Mutating a minibinder against a Clostridium NlpC/P60 protein

The binder covers a surface made mostly of loops, with a few strand and helix residues, where aromatic side chains lie among polar and charged ones. The target is an NlpC/P60 domain-containing protein from Clostridium sp., and the binder is a helical protein of 76 residues. All structures and binding effects here are computed, not measured.

Target sequence: MTQYVSNGSTSSNRPSRGGSGDSNVIAPPNASGSSIVGYAYKFLGVPYQWGGNGPNTFDCSGLTRYVYAANGINLPRVAQDQMNKGTPVSNPQPGDLVFFGSGGYAYHVGIYVGNNSYLHAPQDNEVVKISPMSRHDYIGARRY

Starting binder: DEKEAERKLKELMEKHPEKLKGFLEELEEVLKEGAYNIFHKYFGELLENEKEAQEVFKPFVKFYKRYKKEKKKANQ

Computed backbone of the complex, before any changes:
Amino acid sequence: MTQYVSNGSTSSNRPSRGGSGDSNVIAPPNASGSSIVGYAYKFLGVPYQWGGNGPNTFDCSGLTRYVYAANGINLPRVAQDQMNKGTPVSNPQPGDLVFFGSGGYAYHVGIYVGNNSYLHAPQDNEVVKISPMSRHDYIGARRY
Amino acid sequence: DEKEAERKLKELMEKHPEKLKGFLEELEEVLKEGAYNIFHKYFGELLENEKEAQEVFKPFVKFYKRYKKEKKKANQ
């Protein structure tokens, strides 16, 4: 039983495994830990708006909800509920949700994109952007 | 409709002045982020579901942006 042969998607670790390292052959073909991140990047520069649900404007949890919906995952509308429903993780990976809050309430959420940074709809008069996670009000991360 | 949402929002604010005060104060402190999330924190349990909360919130964003503008002028 030789199932490693084609995994259909790529011919494997032949010559130029260079593009993204050589993991393509080893990893399952359609596995993607970053498809959420790739989609989220399309919204960089989109204006923030109170209660924004996308695609023309977003608020923080509206953005995460819109992005996750495109990947088949229905998030609750507010950050606190997104945090409650997700699976806690101590070390976020790209695509995970990261939350910020006070007094046990999450008022802000974004999508972790690596390098201690996250993509979010930040506040009125700004646009969707990537910011460093070094915030004093960080309260945790969740994976869906 | 928009008129019904505005009526319900006004009723909510009139009936719960302590929640309105808390909401506005917290919103000023975290204004950069999460206006709808903070609204939901203070008023969400008083509404039947997420759809209603979003509808009732819609007219408030306009009122608060005006309030923010007036406050910014006062600081100049």

Every mutation is made in the binder, on the best design so far, and is judged against that design.

Problem. With Y to N at position 36, where does the variant land in predicted binding?

Solution. Far below the starting design. The binder's Y36, in helix 3, rests against target G51, R77 and V78. With asparagine, no reliable complex emerges, perhaps because it is too small to span that patch.

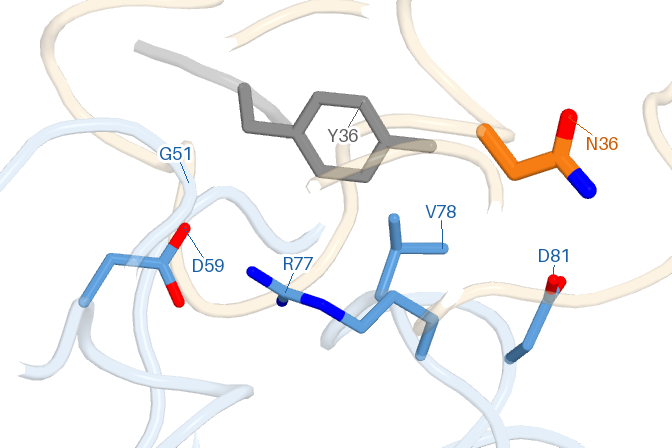
Y to N at position 36, overlaid on the earlier pose near G51, R77 and V78, with the old side chain gray, the new one orange and target residues blue. Here and below, any dashes link polar atoms that lie close in one sampled model; the description keeps to bonds found in a majority of the models.

Problem. Will Y to H at position 36 let the binder engage more strongly?

Solution. No, far less strongly, by prediction. Histidine retains a ring, yet the binder's placement is again uncertain. The site seems to need tyrosine's larger surface.

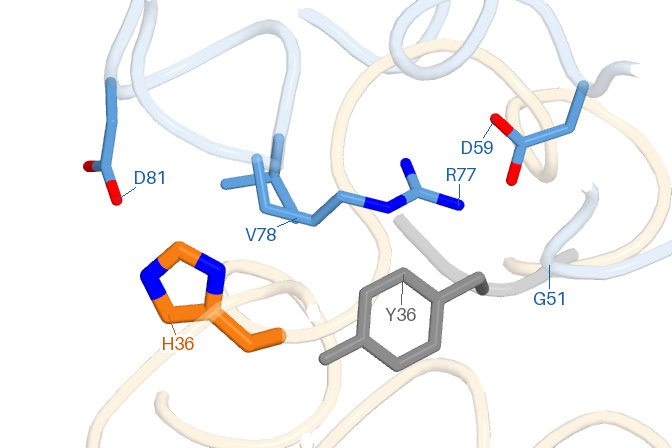
Y to H at position 36, overlaid on the earlier pose near target G51, R77 and V78.

Problem. Does the variant with E to T at position 33 bind more tightly?

Solution. No, it is predicted to bind far less tightly. The binder's loop residue E33 lies against target H108 and forms a salt bridge with R135, despite the like charge of D137 nearby. Short, neutral threonine cannot make that bridge, and no dependable pose remains.

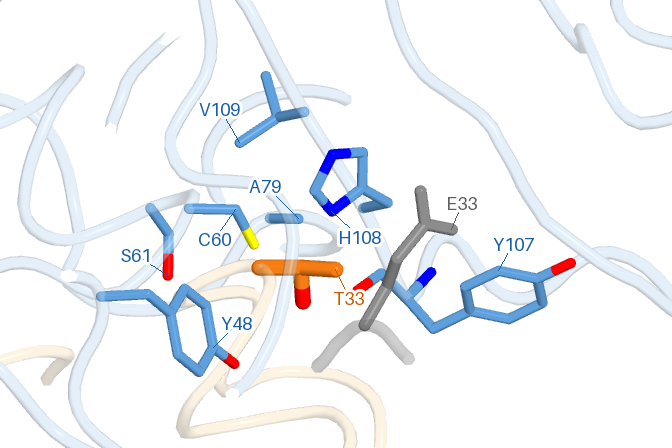
E to T at position 33, overlaid on the earlier pose near target Y107 and H108.

Problem. Say whether Y to R at position 64 hurts or helps binding.

Solution. It hurts badly in the model. The binder's Y64, in helix 4, presses on target W50. Arginine leaves the complex ill defined, and its flexible, charged side chain probably covers tryptophan poorly.

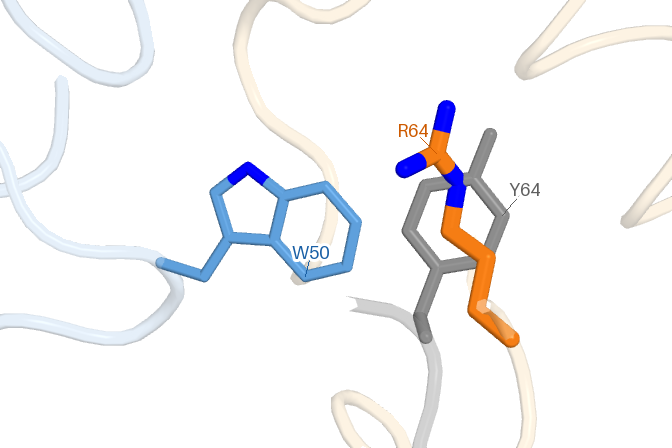
Y to R at position 64, with target W50.

Problem. Does E to A at position 33 send binding up, down or neither?

Solution. Sharply down, as computed, with no trustworthy pose. Alanine removes the charge near target D137, but also the bridge to R135, which appears to matter more.

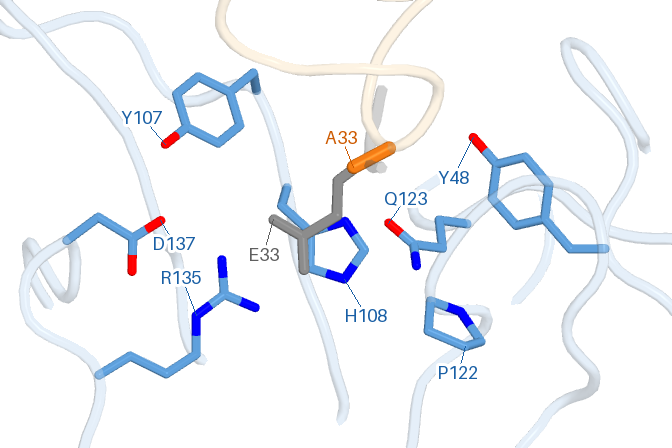
E to A at position 33, overlaid contacts aside, with target H108, R135 and D137.

Problem. Is binding gained or reduced with F to L at position 57?

Solution. Predicted binding is gained, and this variant becomes the best design so far. In helix 4, phenylalanine touches target W50 and G51, whereas leucine touches only W50. The binder's F23 now reaches W50, its E50 forms a salt bridge with R77, and its Q54 trades contacts with N53 and R77 for a hydrogen bond to the G51 backbone. Its Y36 loses V78. The smaller side chain may let the helices settle more snugly.

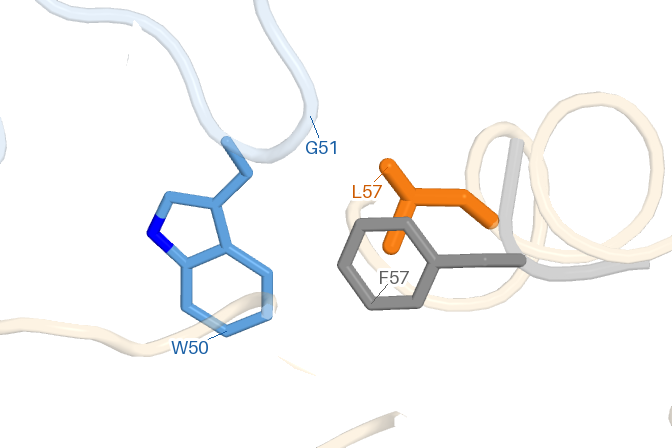
F to L at position 57, with target W50 and G51.

Problem. Where does the variant with N to E at position 37 land?

Solution. Far below the best design so far in predicted binding. The binder's N37, in helix 3, hydrogen-bonds to target S61 and the A79 backbone, lies against V78 and Y107, and bonds through its own backbone to Y105. Glutamate gives no reliable pose, probably being too long and charged for this niche.

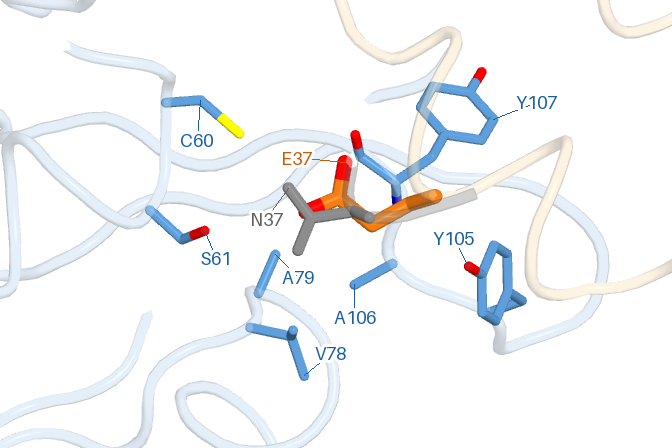
N to E at position 37, with target S61, V78, A79 and Y107.

Problem. Will F to L at position 23 strengthen engagement?

Solution. No, the model has it weakening. The binder's F23, in helix 2, reaches target W50, while the smaller leucine makes no lasting contact with the target.

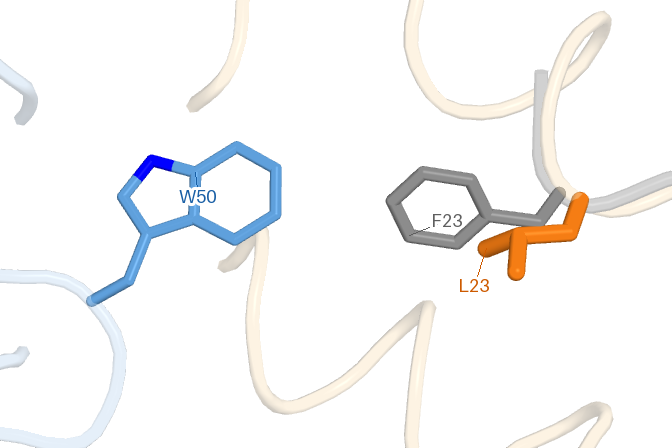
F to L at position 23, with target W50.

Problem. Does E to I at position 33 give tighter binding?

Solution. No, predicted binding is far looser and the pose uncertain. Isoleucine offers nonpolar bulk but no charge for target R135, a lack it shares with threonine and alanine.

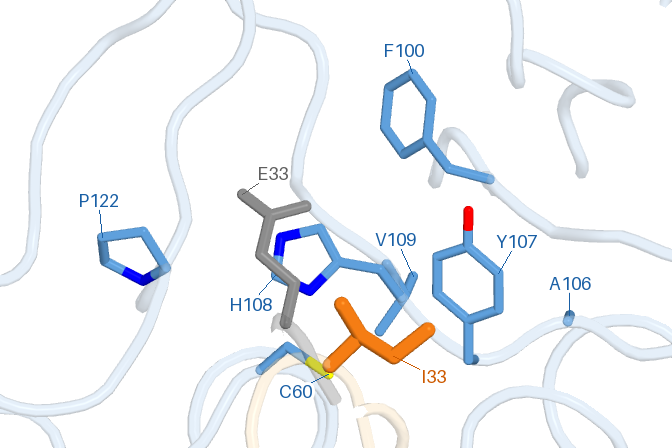
E to I at position 33, overlaid on the earlier pose near target Y107 and H108.

Problem. Say whether Y to H at position 64 hurts or helps.

Solution. It hurts predicted binding. Histidine still leans on target W50, as tyrosine does, so the contacts alone do not explain the drop. A larger, less polar ring may cover tryptophan better.

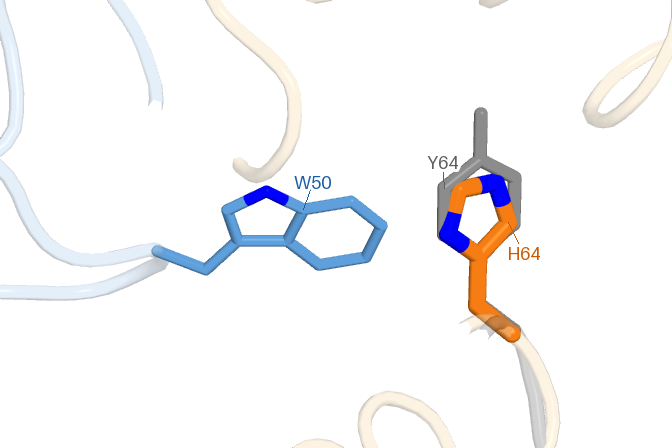
Y to H at position 64, with target W50.

Problem. Up, down or flat: how does V to W at position 61 affect binding?

Solution. Steeply down in the prediction. The binder's V61, in helix 4, fits against target W50. Tryptophan yields no credible complex, probably because it overfills the space.

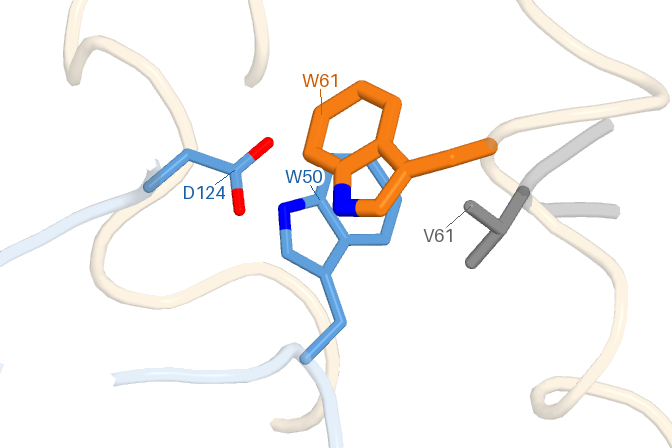
V to W at position 61, overlaid on the earlier pose near target W50 and D124.

Problem. Is binding gained or reduced with L to E at position 31?

Solution. Modelled binding is greatly reduced, and the pose becomes unreliable. The binder's loop residue L31 has no persistent target contact here, so lost contacts offer no explanation. Leucine may support the loop's shape.

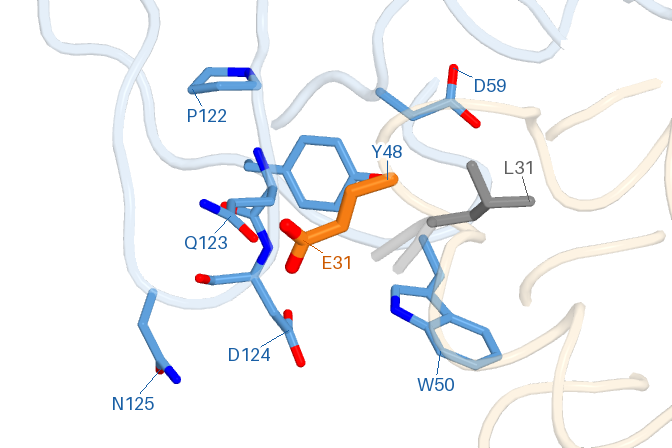
L to E at position 31, overlaid on the earlier pose near target W50, Q123 and D124.

Problem. Where does the variant with K to E at position 32 land?

Solution. Far above the best design so far in predicted binding, so it takes over, carrying L57 with it. Lysine and glutamate at this loop position both merely graze target Q123, but the binder's neighbouring E33 gains a hydrogen bond to H108. The charge reversal may help position the loop, though the contacts hardly account for so large a gain.

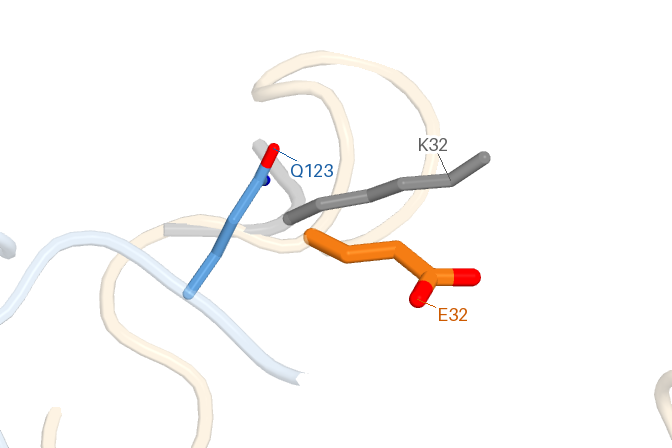
K to E at position 32, with target Q123.

Problem. Will N to Y at position 37 let the binder engage more strongly?

Solution. No, far less strongly in the model, with no settled pose. Like glutamate, tyrosine probably cannot fit where asparagine bonds to target S61 and A79.

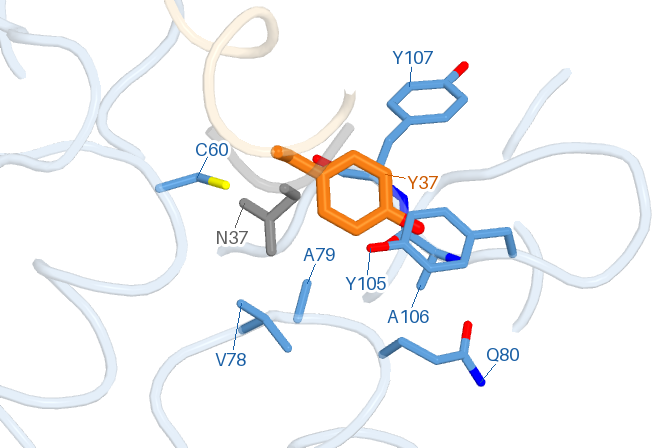
N to Y at position 37, overlaid on the earlier pose near target V78, A79 and Y107.

Problem. Does the variant with F to I at position 23 bind more tightly?

Solution. No, less tightly, as predicted. Isoleucine loses phenylalanine's hold on target W50. The binder's A35 picks up target Y48, but its E32 also approaches the like charge of target D124.

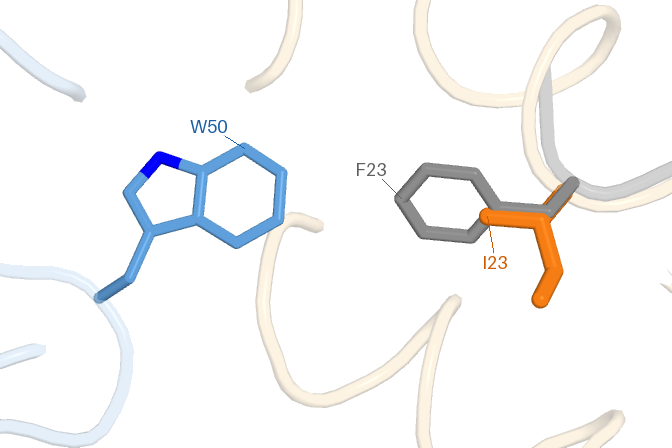
F to I at position 23, with target W50.

Problem. Say whether K to A at position 41 hurts or helps.

Solution. It greatly hurts computed binding. The binder's K41, in helix 3, lies against target Y105, where lysine's long chain and positive charge can both suit an aromatic ring. Alanine has neither, and the complex becomes uncertain.

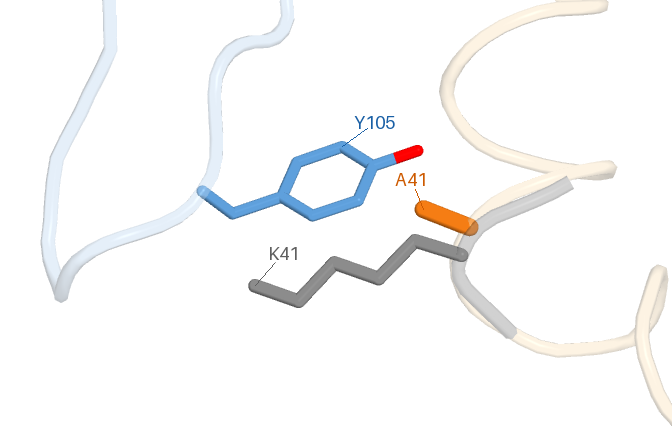
K to A at position 41, overlaid on the earlier pose near target Y105.

Problem. With E32 now present, does F to L at position 23 move binding up, down or neither?

Solution. Down again in the prediction. Leucine still loses target W50, suggesting that this contact needs phenylalanine's reach.

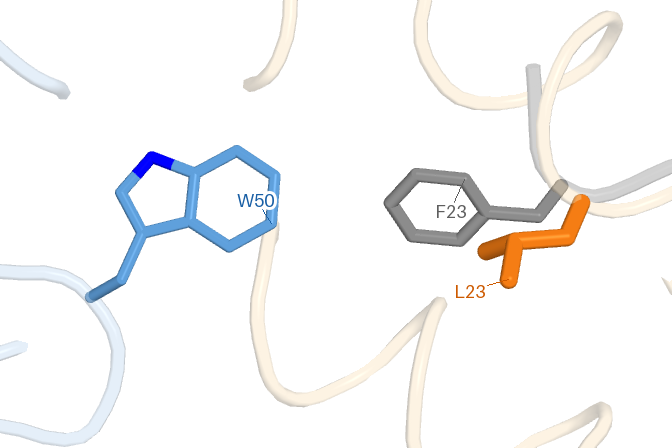
F to L at position 23, with target W50.

Problem. Is binding gained or reduced with K to F at position 41?

Solution. Predicted binding is greatly reduced. Phenylalanine keeps contact with target Y105, but the binder's N37 loses its backbone hydrogen bond to that residue. Together with alanine, this suggests that lysine supplies more than bulk.

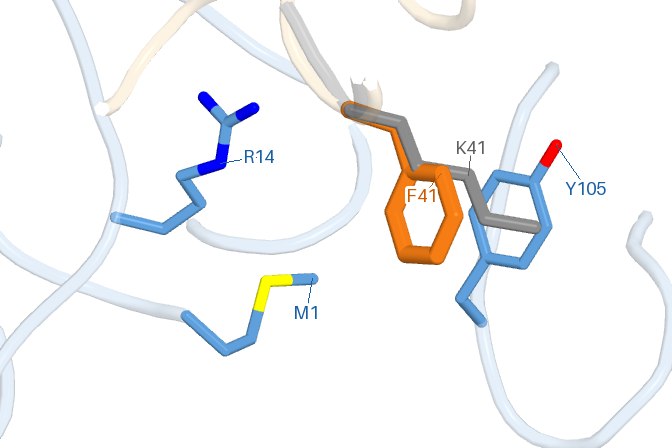
K to F at position 41, with target Y105, M1 and R14.

The best design overall combines F to L at position 57 with K to E at position 32. It is predicted to bind far better than the start, with a confidently modelled interface.

Final binder: DEKEAERKLKELMEKHPEKLKGFLEELEEVLEEGAYNIFHKYFGELLENEKEAQEVLKPFVKFYKRYKKEKKKANQ

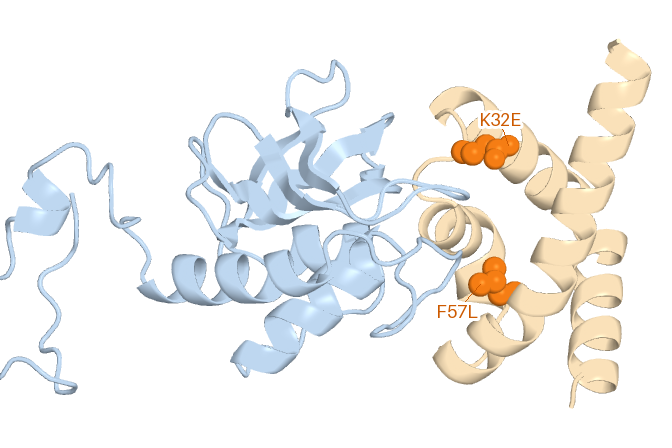
The final complex, with the target pale blue, the binder pale orange and the side chains at positions 32 and 57 as orange spheres.

The predictions favor a closely fitted, largely nonpolar cradle for target W50, formed by binder F23, L27, A35, L57, F60, V61 and Y64. They prefer large rings at positions 23 and 64, leucine over phenylalanine at 57, and valine over tryptophan at 61.

Elsewhere, they favor binder Y36 against target G51 and R77, a compact N37 bonding to S61 and A79, and K41 alongside Y105. In the binder's loop, they favor leucine at 31 and glutamate at both 32 and 33, with E33 engaging target H108 and R135. The changes to avoid, on these predictions, are shrinking the side chains at 23, 36 and 64, enlarging those at 37 and 61, removing the charge at 33 or 41, and making position 31 acidic.